The target was a DUF86 domain-containing protein from Cyanophyceae.

Target sequence: MEIEIQKYLYDVQQACELISEFIAGQSFESYRTNPLLSSAVERQFITIGEALNQAIKRSPDLSQQIADARKIVDFRNLLTHSYGAISDAVVWDIIQTSLPRLTADVDQLMGSNL

Starting minibinder sequence: SKEEIIRELEKELIHHAEQLMQMQSSEKDKKKAKKILKKIKKQYKEGDFDVVKTIEELKKLADEAGAKTSREFLEEKAELVKQ

Backbone model:
């Protein structure tokens, strides 16, 4: 695996870990009523989308090895100026459904001899 | 005003529909969501937006995407509108 791709995947891995740490012990209600927490999570998803996009540009095969890769790259569109709690609900759903799979896929890629 | 509150909810539902479209797993489901989005945007512009029907359509989109938090929140919105 090319060294630049390894750096981008490392950035994704670190951002996923930070989101998991930020939301540990939190509920949707505590998330949506804490703008410091929601902003920190959104920042990490922006990092994820940018880094993953760069990795895929360099190795398009990654889009097949990472489940929902295009959805995750495009997640930044979901973070446009919010319409209140409805937007927070979608972000929380992505945390619960897509984040664990992304973490597992990136961990596997990073552990398979970079 | 009540009218301003309703117009704001309509815009929020349109934005939520855009988000749910991006969450769909299949191209078939994404195309379905896109048709709904185009329809409710037109209804908003023409002033015949059906909030109750739109919430029900978005709940189905949330179910298809596995978006359980979104579905529950849409259910809450539906109950508030009935009051």
């Amino acid at each position: 695996m090319e060294i630049e791709i390894q750096k981008y995947l490392y950035d994704v891995q670190q951002a996923c870990e930070l989101i998991s740490e930020f939301i540990a012990g939190q509920s949707f209600e505590s998330y949506r009523t804490n703008p410091l927490l929601s902003s920190a999570v959104e920042r990490q998803f922006i990092t994820i989308g940018e880094a993953l996009n760069q990795a895929i540009k360099r190795s398009p095969d990654l889009s097949q090895q990472i489940a929902d890769a295009r959805k995750i790259v495009d997640f930044r569109n979901l973070l446009t100026h919010s319409y209140g709690a409805i937007s927070d609900a979608v972000v929380w759903d992505i945390i619960q459904t897509s984040l664990p799979r992304l973490t597992a896929d990136v961990d596997q890629l990073m552990g398979s001899n970079l | 005003s009540k009218e301003e509150i309703i117009r704001e909810l309509e815009k929020e539902l349109i934005h939520h529909a855009e988000q749910l479209m991006q969450m769909q797993s299949s191209e078939k489901d994404k195309k379905k969501a896109k048709k709904i989005l185009k329809k409710i945007k037109k209804q908003y512009k023409e002033g015949d937006f059906d909030v109750v029907k739109t919430i029900e359509e978005l709940k189905k989109l949330a179910d298809e995407a596995g978006a359980k938090t979104s579905r529950e929140f849409l259910e809450e919105k539906a109950e508030l509108v009935k009051q």

All structures and binding effects described here were predicted by computation, and none was measured.

## Step 1: Q22V

Due to Q22V, the predicted interaction was greatly reinforced. On binder helix 1, glutamine had rested against target L78, whereas valine also reached D74 and F75. A compact, branched, nonpolar side chain seemed to suit this largely hydrophobic patch. The variant became the parent, the best design so far and the base for further mutations.

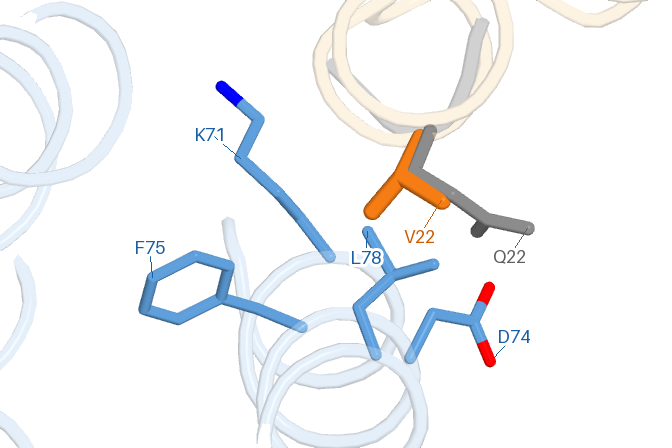
Q22V beside target K71, D74, F75 and L78, with the old side chain gray, the new one orange and target residues blue. Throughout, dashed lines are the polar contacts of just the one model drawn; some don't hold up in repeat predictions, and the text doesn't count them.

## Step 2: Q19A/V22F

Against the parent, Q19A/V22F was predicted to give a far poorer binder. On helix 1, A19 kept target V90 but lost glutamine's packing with L78 and I86 and its hydrogen bonds to the A85 and S87 backbone. Binder F22, although larger than valine, lost target F75. Either mutation could have been responsible, and neither was kept.

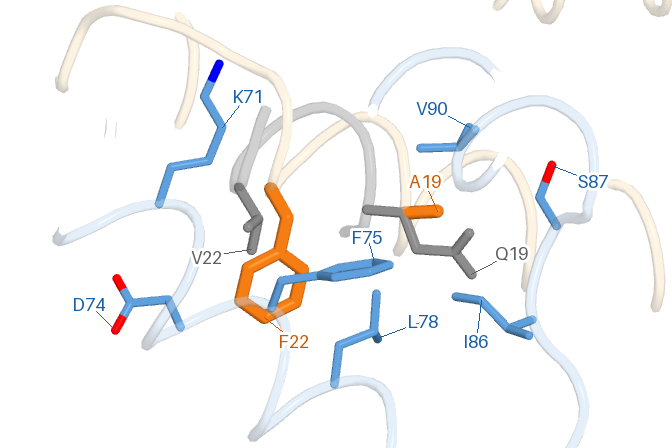
Q19A/V22F with target F75, L78, I86, S87 and V90.

## Step 3: Q19R/S70T

Q19R/S70T likely made binding much looser and was discarded. In the parent, Q19 had hydrogen-bonded to the target's A85 and S87 backbone, and S70, on helix 4, to target D93. The variant could not be placed reliably on the target, so no new contacts explained the loss.

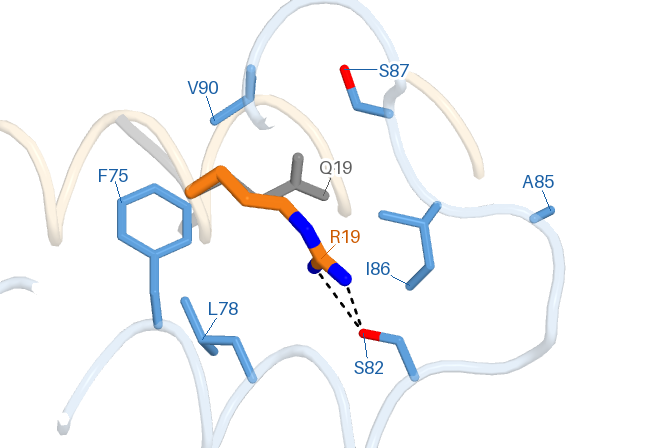
Q19R with target L78, A85, I86, S87 and V90.

## Step 4: M23S/F73W

Applied to the parent, M23S/F73W was predicted to be highly detrimental to binding. On helix 1, S23 retained a backbone hydrogen bond to target K71 but lost methionine's packing against V90, D93 and I94. On helix 4, W73 only grazed target A89, where phenylalanine had packed. Lost nonpolar contact was a plausible cause, and the parent stayed.

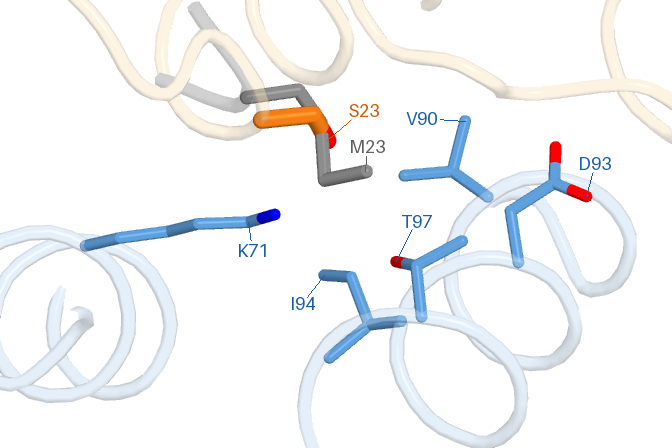
M23S with target K71, V90, D93 and I94.

## Step 5: H15Q/F73R

With H15Q/F73R, the predicted interaction was essentially undisturbed. On helix 1, Q15 retained little of histidine's contact with target A85. Binder R73 traded target A89 for F28 and approached the like-charged R32. Neither original ring appeared essential, but the pair was not adopted.

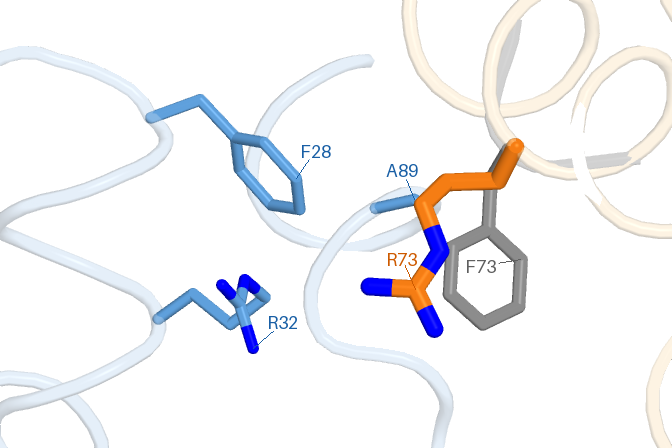
F73R with target F28, R32 and A89.

## Step 6: Q19T/V22R

Compared with the parent, Q19T/V22R was predicted to yield a poorer binder and was dropped. Binder T19 still hydrogen-bonded to the target's S87 backbone but lost A85 and I86. Binder R22 touched target D74, F75 and L78, as valine had. The cost may have come from threonine's shorter reach or from placing a charge against nonpolar side chains.

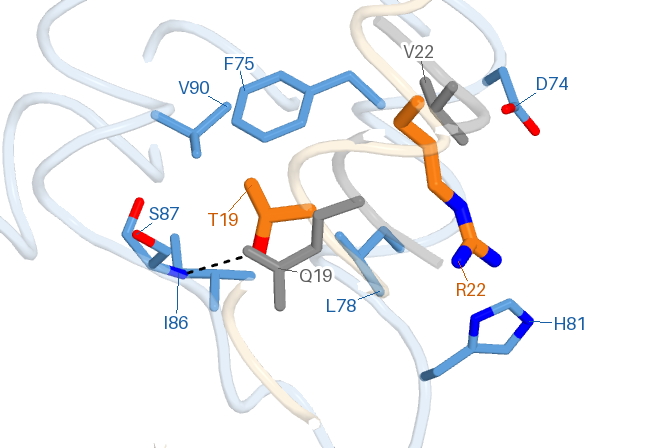
Q19T/V22R with target D74, F75, L78, I86 and S87.

## Step 7: S70A

S70A likely left binding on par with the parent. Alanine lost serine's side-chain hydrogen bond to target D93 and kept the backbone one, while binder H16 gained a bond to target S87. The hydroxyl therefore seemed dispensable, although the parent retained serine.

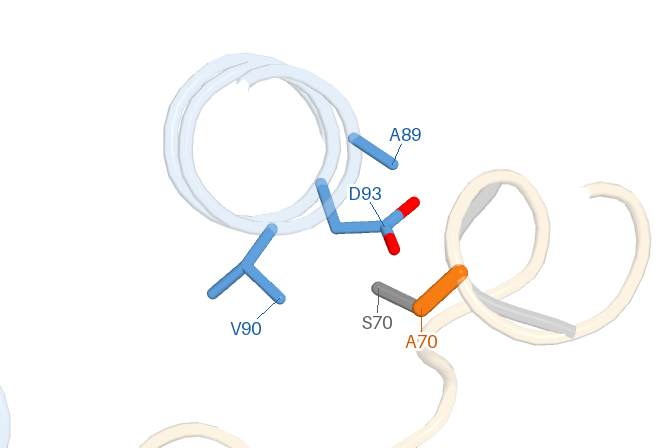
S70A with target A89, V90 and D93.

## Step 8: Q19W/S70I

In this binder, Q19W/S70I was predicted to harm binding severely. Binder W19 lay against target F75, L78, L79 and V90 without glutamine's hydrogen bonds, and I70 added packing with target A89 and V90. Meanwhile, binder M23 lost target V90, and binder K68 lost its backbone bond to D93. The added bulk may have displaced neighboring contacts, and the pair was rejected.

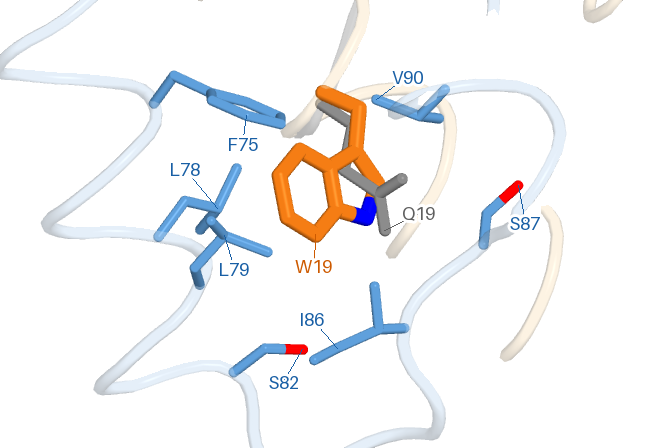
Q19W with target F75, L78, L79 and V90.

## Step 9: V22A/S25E

Due to V22A/S25E, the modelled interaction was undermined. Alanine gave up valine's packing and merely brushed target K71 and L78. In a binder loop, where serine had hardly met the target, E25 formed salt bridges with K71 and R101 but sat near the negative D68. The new ion pairs apparently could not offset the lost packing or the repulsion, so the parent stood.

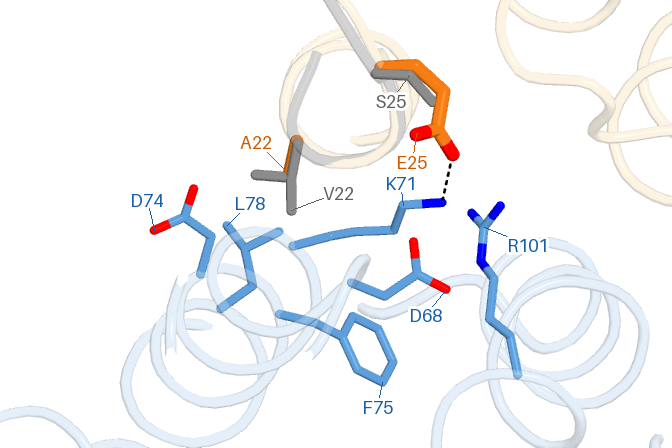
V22A/S25E with target D68, K71, F75, L78 and R101.

## Step 10: G66K/K68R

Against the parent, G66K/K68R was predicted to leave a much weaker binder and was set aside. The binder's loop residue G66 had lightly touched target T97, and K68, on helix 4, had bonded through its backbone to target D93. No dependable bound arrangement emerged. The loop may have needed glycine's backbone freedom, but contacts could not establish this.

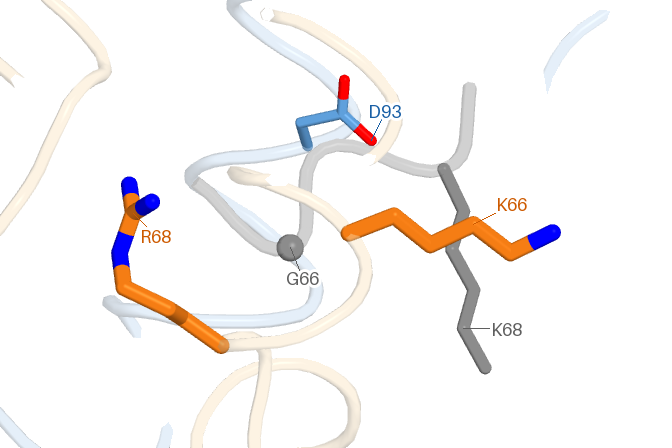
G66K/K68R near target D93, with the variant laid onto the parent's pose.

## Step 11: V22K

V22K likely loosened binding a great deal and was not kept. Valine had fitted against target D74, F75 and L78, while the lysine variant's position on the target was uncertain. A long, charged side chain presumably suited this patch poorly, despite the nearby aspartate.

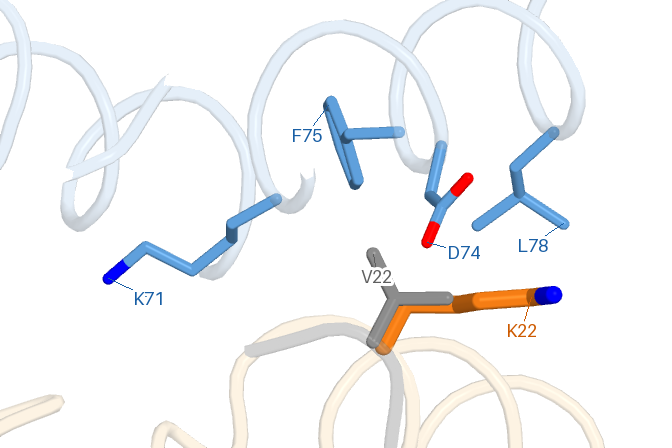
V22K with target K71, D74, F75 and L78.

## Step 12: T69V/F73R

Applied to the parent, T69V/F73R was predicted to be strongly detrimental and was discarded. On helix 4, V69 preserved threonine's packing with target F28, A89 and W92 and its backbone bond to D93, but lacked the hydroxyl that also bonded to D93. Binder R73 again lay near target R32. Since F73R had been tolerated alongside H15Q, the missing hydroxyl was the likelier cause.

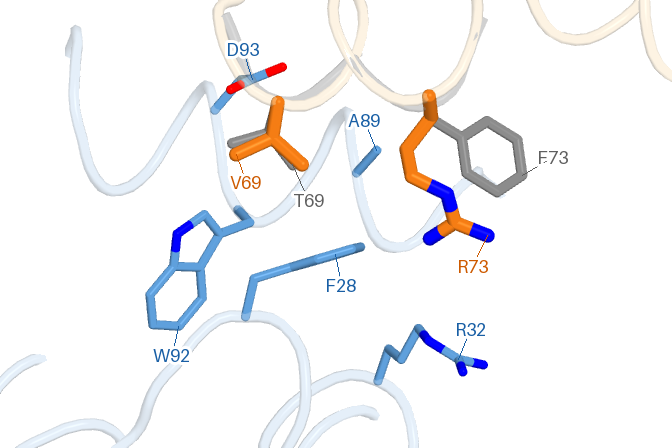
T69V/F73R with target F28, R32, A89, W92 and D93.

## Step 13: H15W/V22Y

With H15W/V22Y, the predicted interaction was badly undermined. Binder W15 extended beyond histidine's contact with target A85 to L78, G84 and I86, and hydrogen-bonded to the A85 backbone. Binder Y22 lost target F75, as phenylalanine had. A poorly fitting ring at position 22 may have outweighed the added contacts, and the parent was retained.

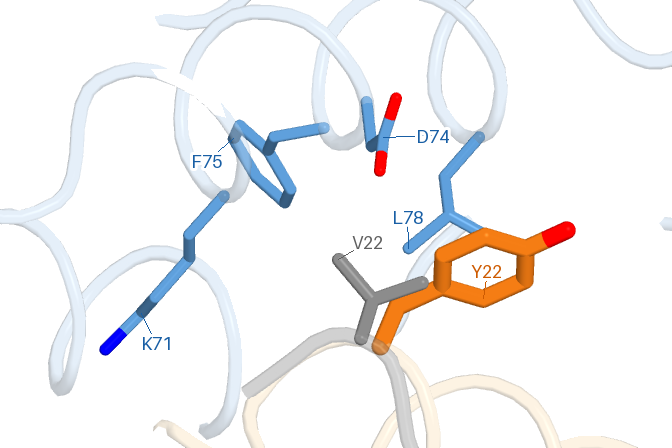
V22Y with target K71, D74, F75 and L78.

## Step 14: K30I/K68P

Relative to the parent, K30I/K68P was predicted to give a better binder. On helix 2, I30 exchanged lysine's salt bridge with target D74 for packing against R70, and binder V22 and Q24 gained backbone hydrogen bonds to R70. Binder P68, having no amide hydrogen, lost the backbone bond to target D93. Engaging R70 or stiffening helix 4 could have helped. Both mutations joined Q22V in the new parent.

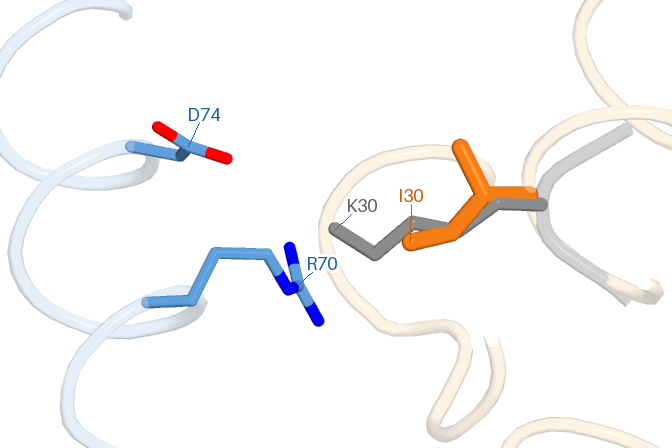
K30I with target R70 and D74.

## Step 15: H15Q/Q19A

H15Q/Q19A likely bound about as well as the new parent and was not adopted. Binder position 15 touched the target only lightly before and after. A19 again kept target V90 and lost glutamine's other contacts, while binder H16 gained a bond to target S87. Q19 thus seemed less important than its contacts suggested, which pointed toward V22F as the problem in step 2.

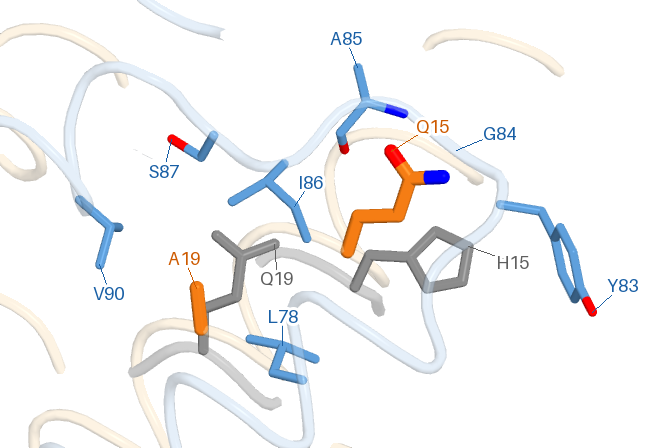
H15Q/Q19A with target L78, A85, I86, S87 and V90.

## Step 16: V22F

Applied alone, V22F was predicted to be highly detrimental to binding. Phenylalanine kept the backbone bond to target R70 and the packing with D74 and L78, but again lost F75. This supported the inference that an aromatic ring was too large to sit where valine did, and V22 stayed.

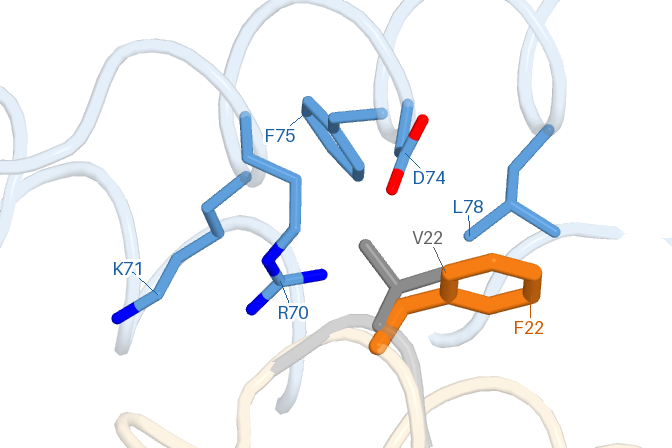
V22F with target R70, D74, F75 and L78.

## Step 17: A67G/E76V

Due to A67G/E76V, the computed interaction was greatly weakened. In the binder loop, G67 lost most of alanine's contact with target D93. On helix 4, V76 escaped glutamate's repulsion from target E29 but forfeited its salt bridge with R32. A floppier loop or the missing ion pair could have explained the result, and neither mutation was kept.

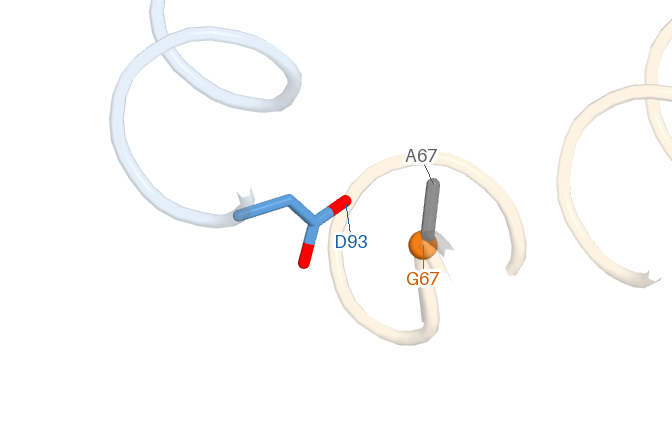
A67G with target D93.

## Step 18: H15D/A67L

Against the parent, H15D/A67L was predicted to produce a better binder. Where histidine had skimmed the target loop, D15 packed against G84 and hydrogen-bonded to the A85 backbone, a natural partner for a carboxylate. Binder L67 lay against target D93, as alanine had. Elsewhere, binder H16 and Q19 gained target S87 and F75, respectively, while binder M23 traded V90 for K71 and binder I30 lost R70. Neither mutation could be credited alone, and both were carried forward.

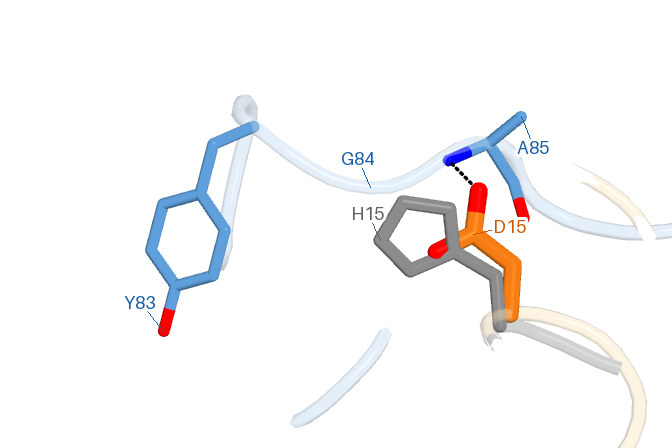
H15D with target Y83, G84 and A85.

## What the predictions favored

The best design carried H15D/Q22V/K30I/A67L/K68P. It was predicted to bind far better than the starting design, with a confidently modelled interface.

Final sequence: SKEEIIRELEKELIDHAEQLMVMQSSEKDIKKAKKILKKIKKQYKEGDFDVVKTIEELKKLADEAGLPTSREFLEEKAELVKQ

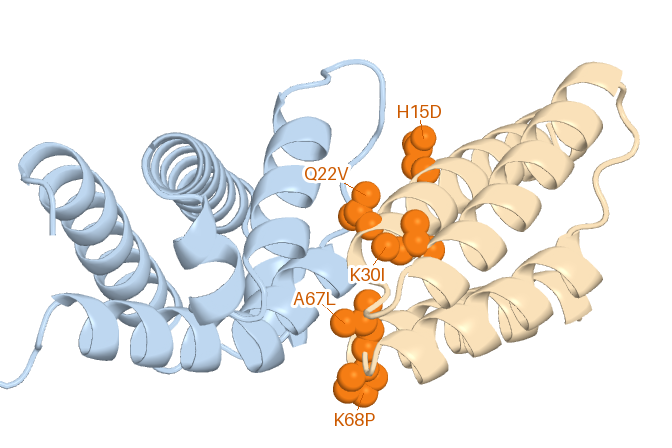
The final complex, with the target pale blue, the binder pale orange and the side chains of H15D/Q22V/K30I/A67L/K68P as orange spheres.

The predictions most clearly favored a compact, branched, nonpolar residue at binder position 22, facing target D74, F75 and L78. Valine far surpassed glutamine, lysine and phenylalanine in direct comparisons, and pairs containing alanine, arginine or tyrosine there also fell behind.

Paired mutations gave less direct support for a long nonpolar side chain at binder position 23, against target I94, and for threonine at position 69, packing with target F28, A89 and W92 while bonding to D93. They also favored I30 together with P68, and D15 together with L67. Binder positions 19 and 70 tolerated alanine, and position 73 tolerated arginine in one pairing.

Beyond position 22, the predictions argued against adding bulk at binder positions 19 and 70 together, against G66K/K68R, and against combining glycine at position 67 with the loss of the salt bridge from E76 to target R32.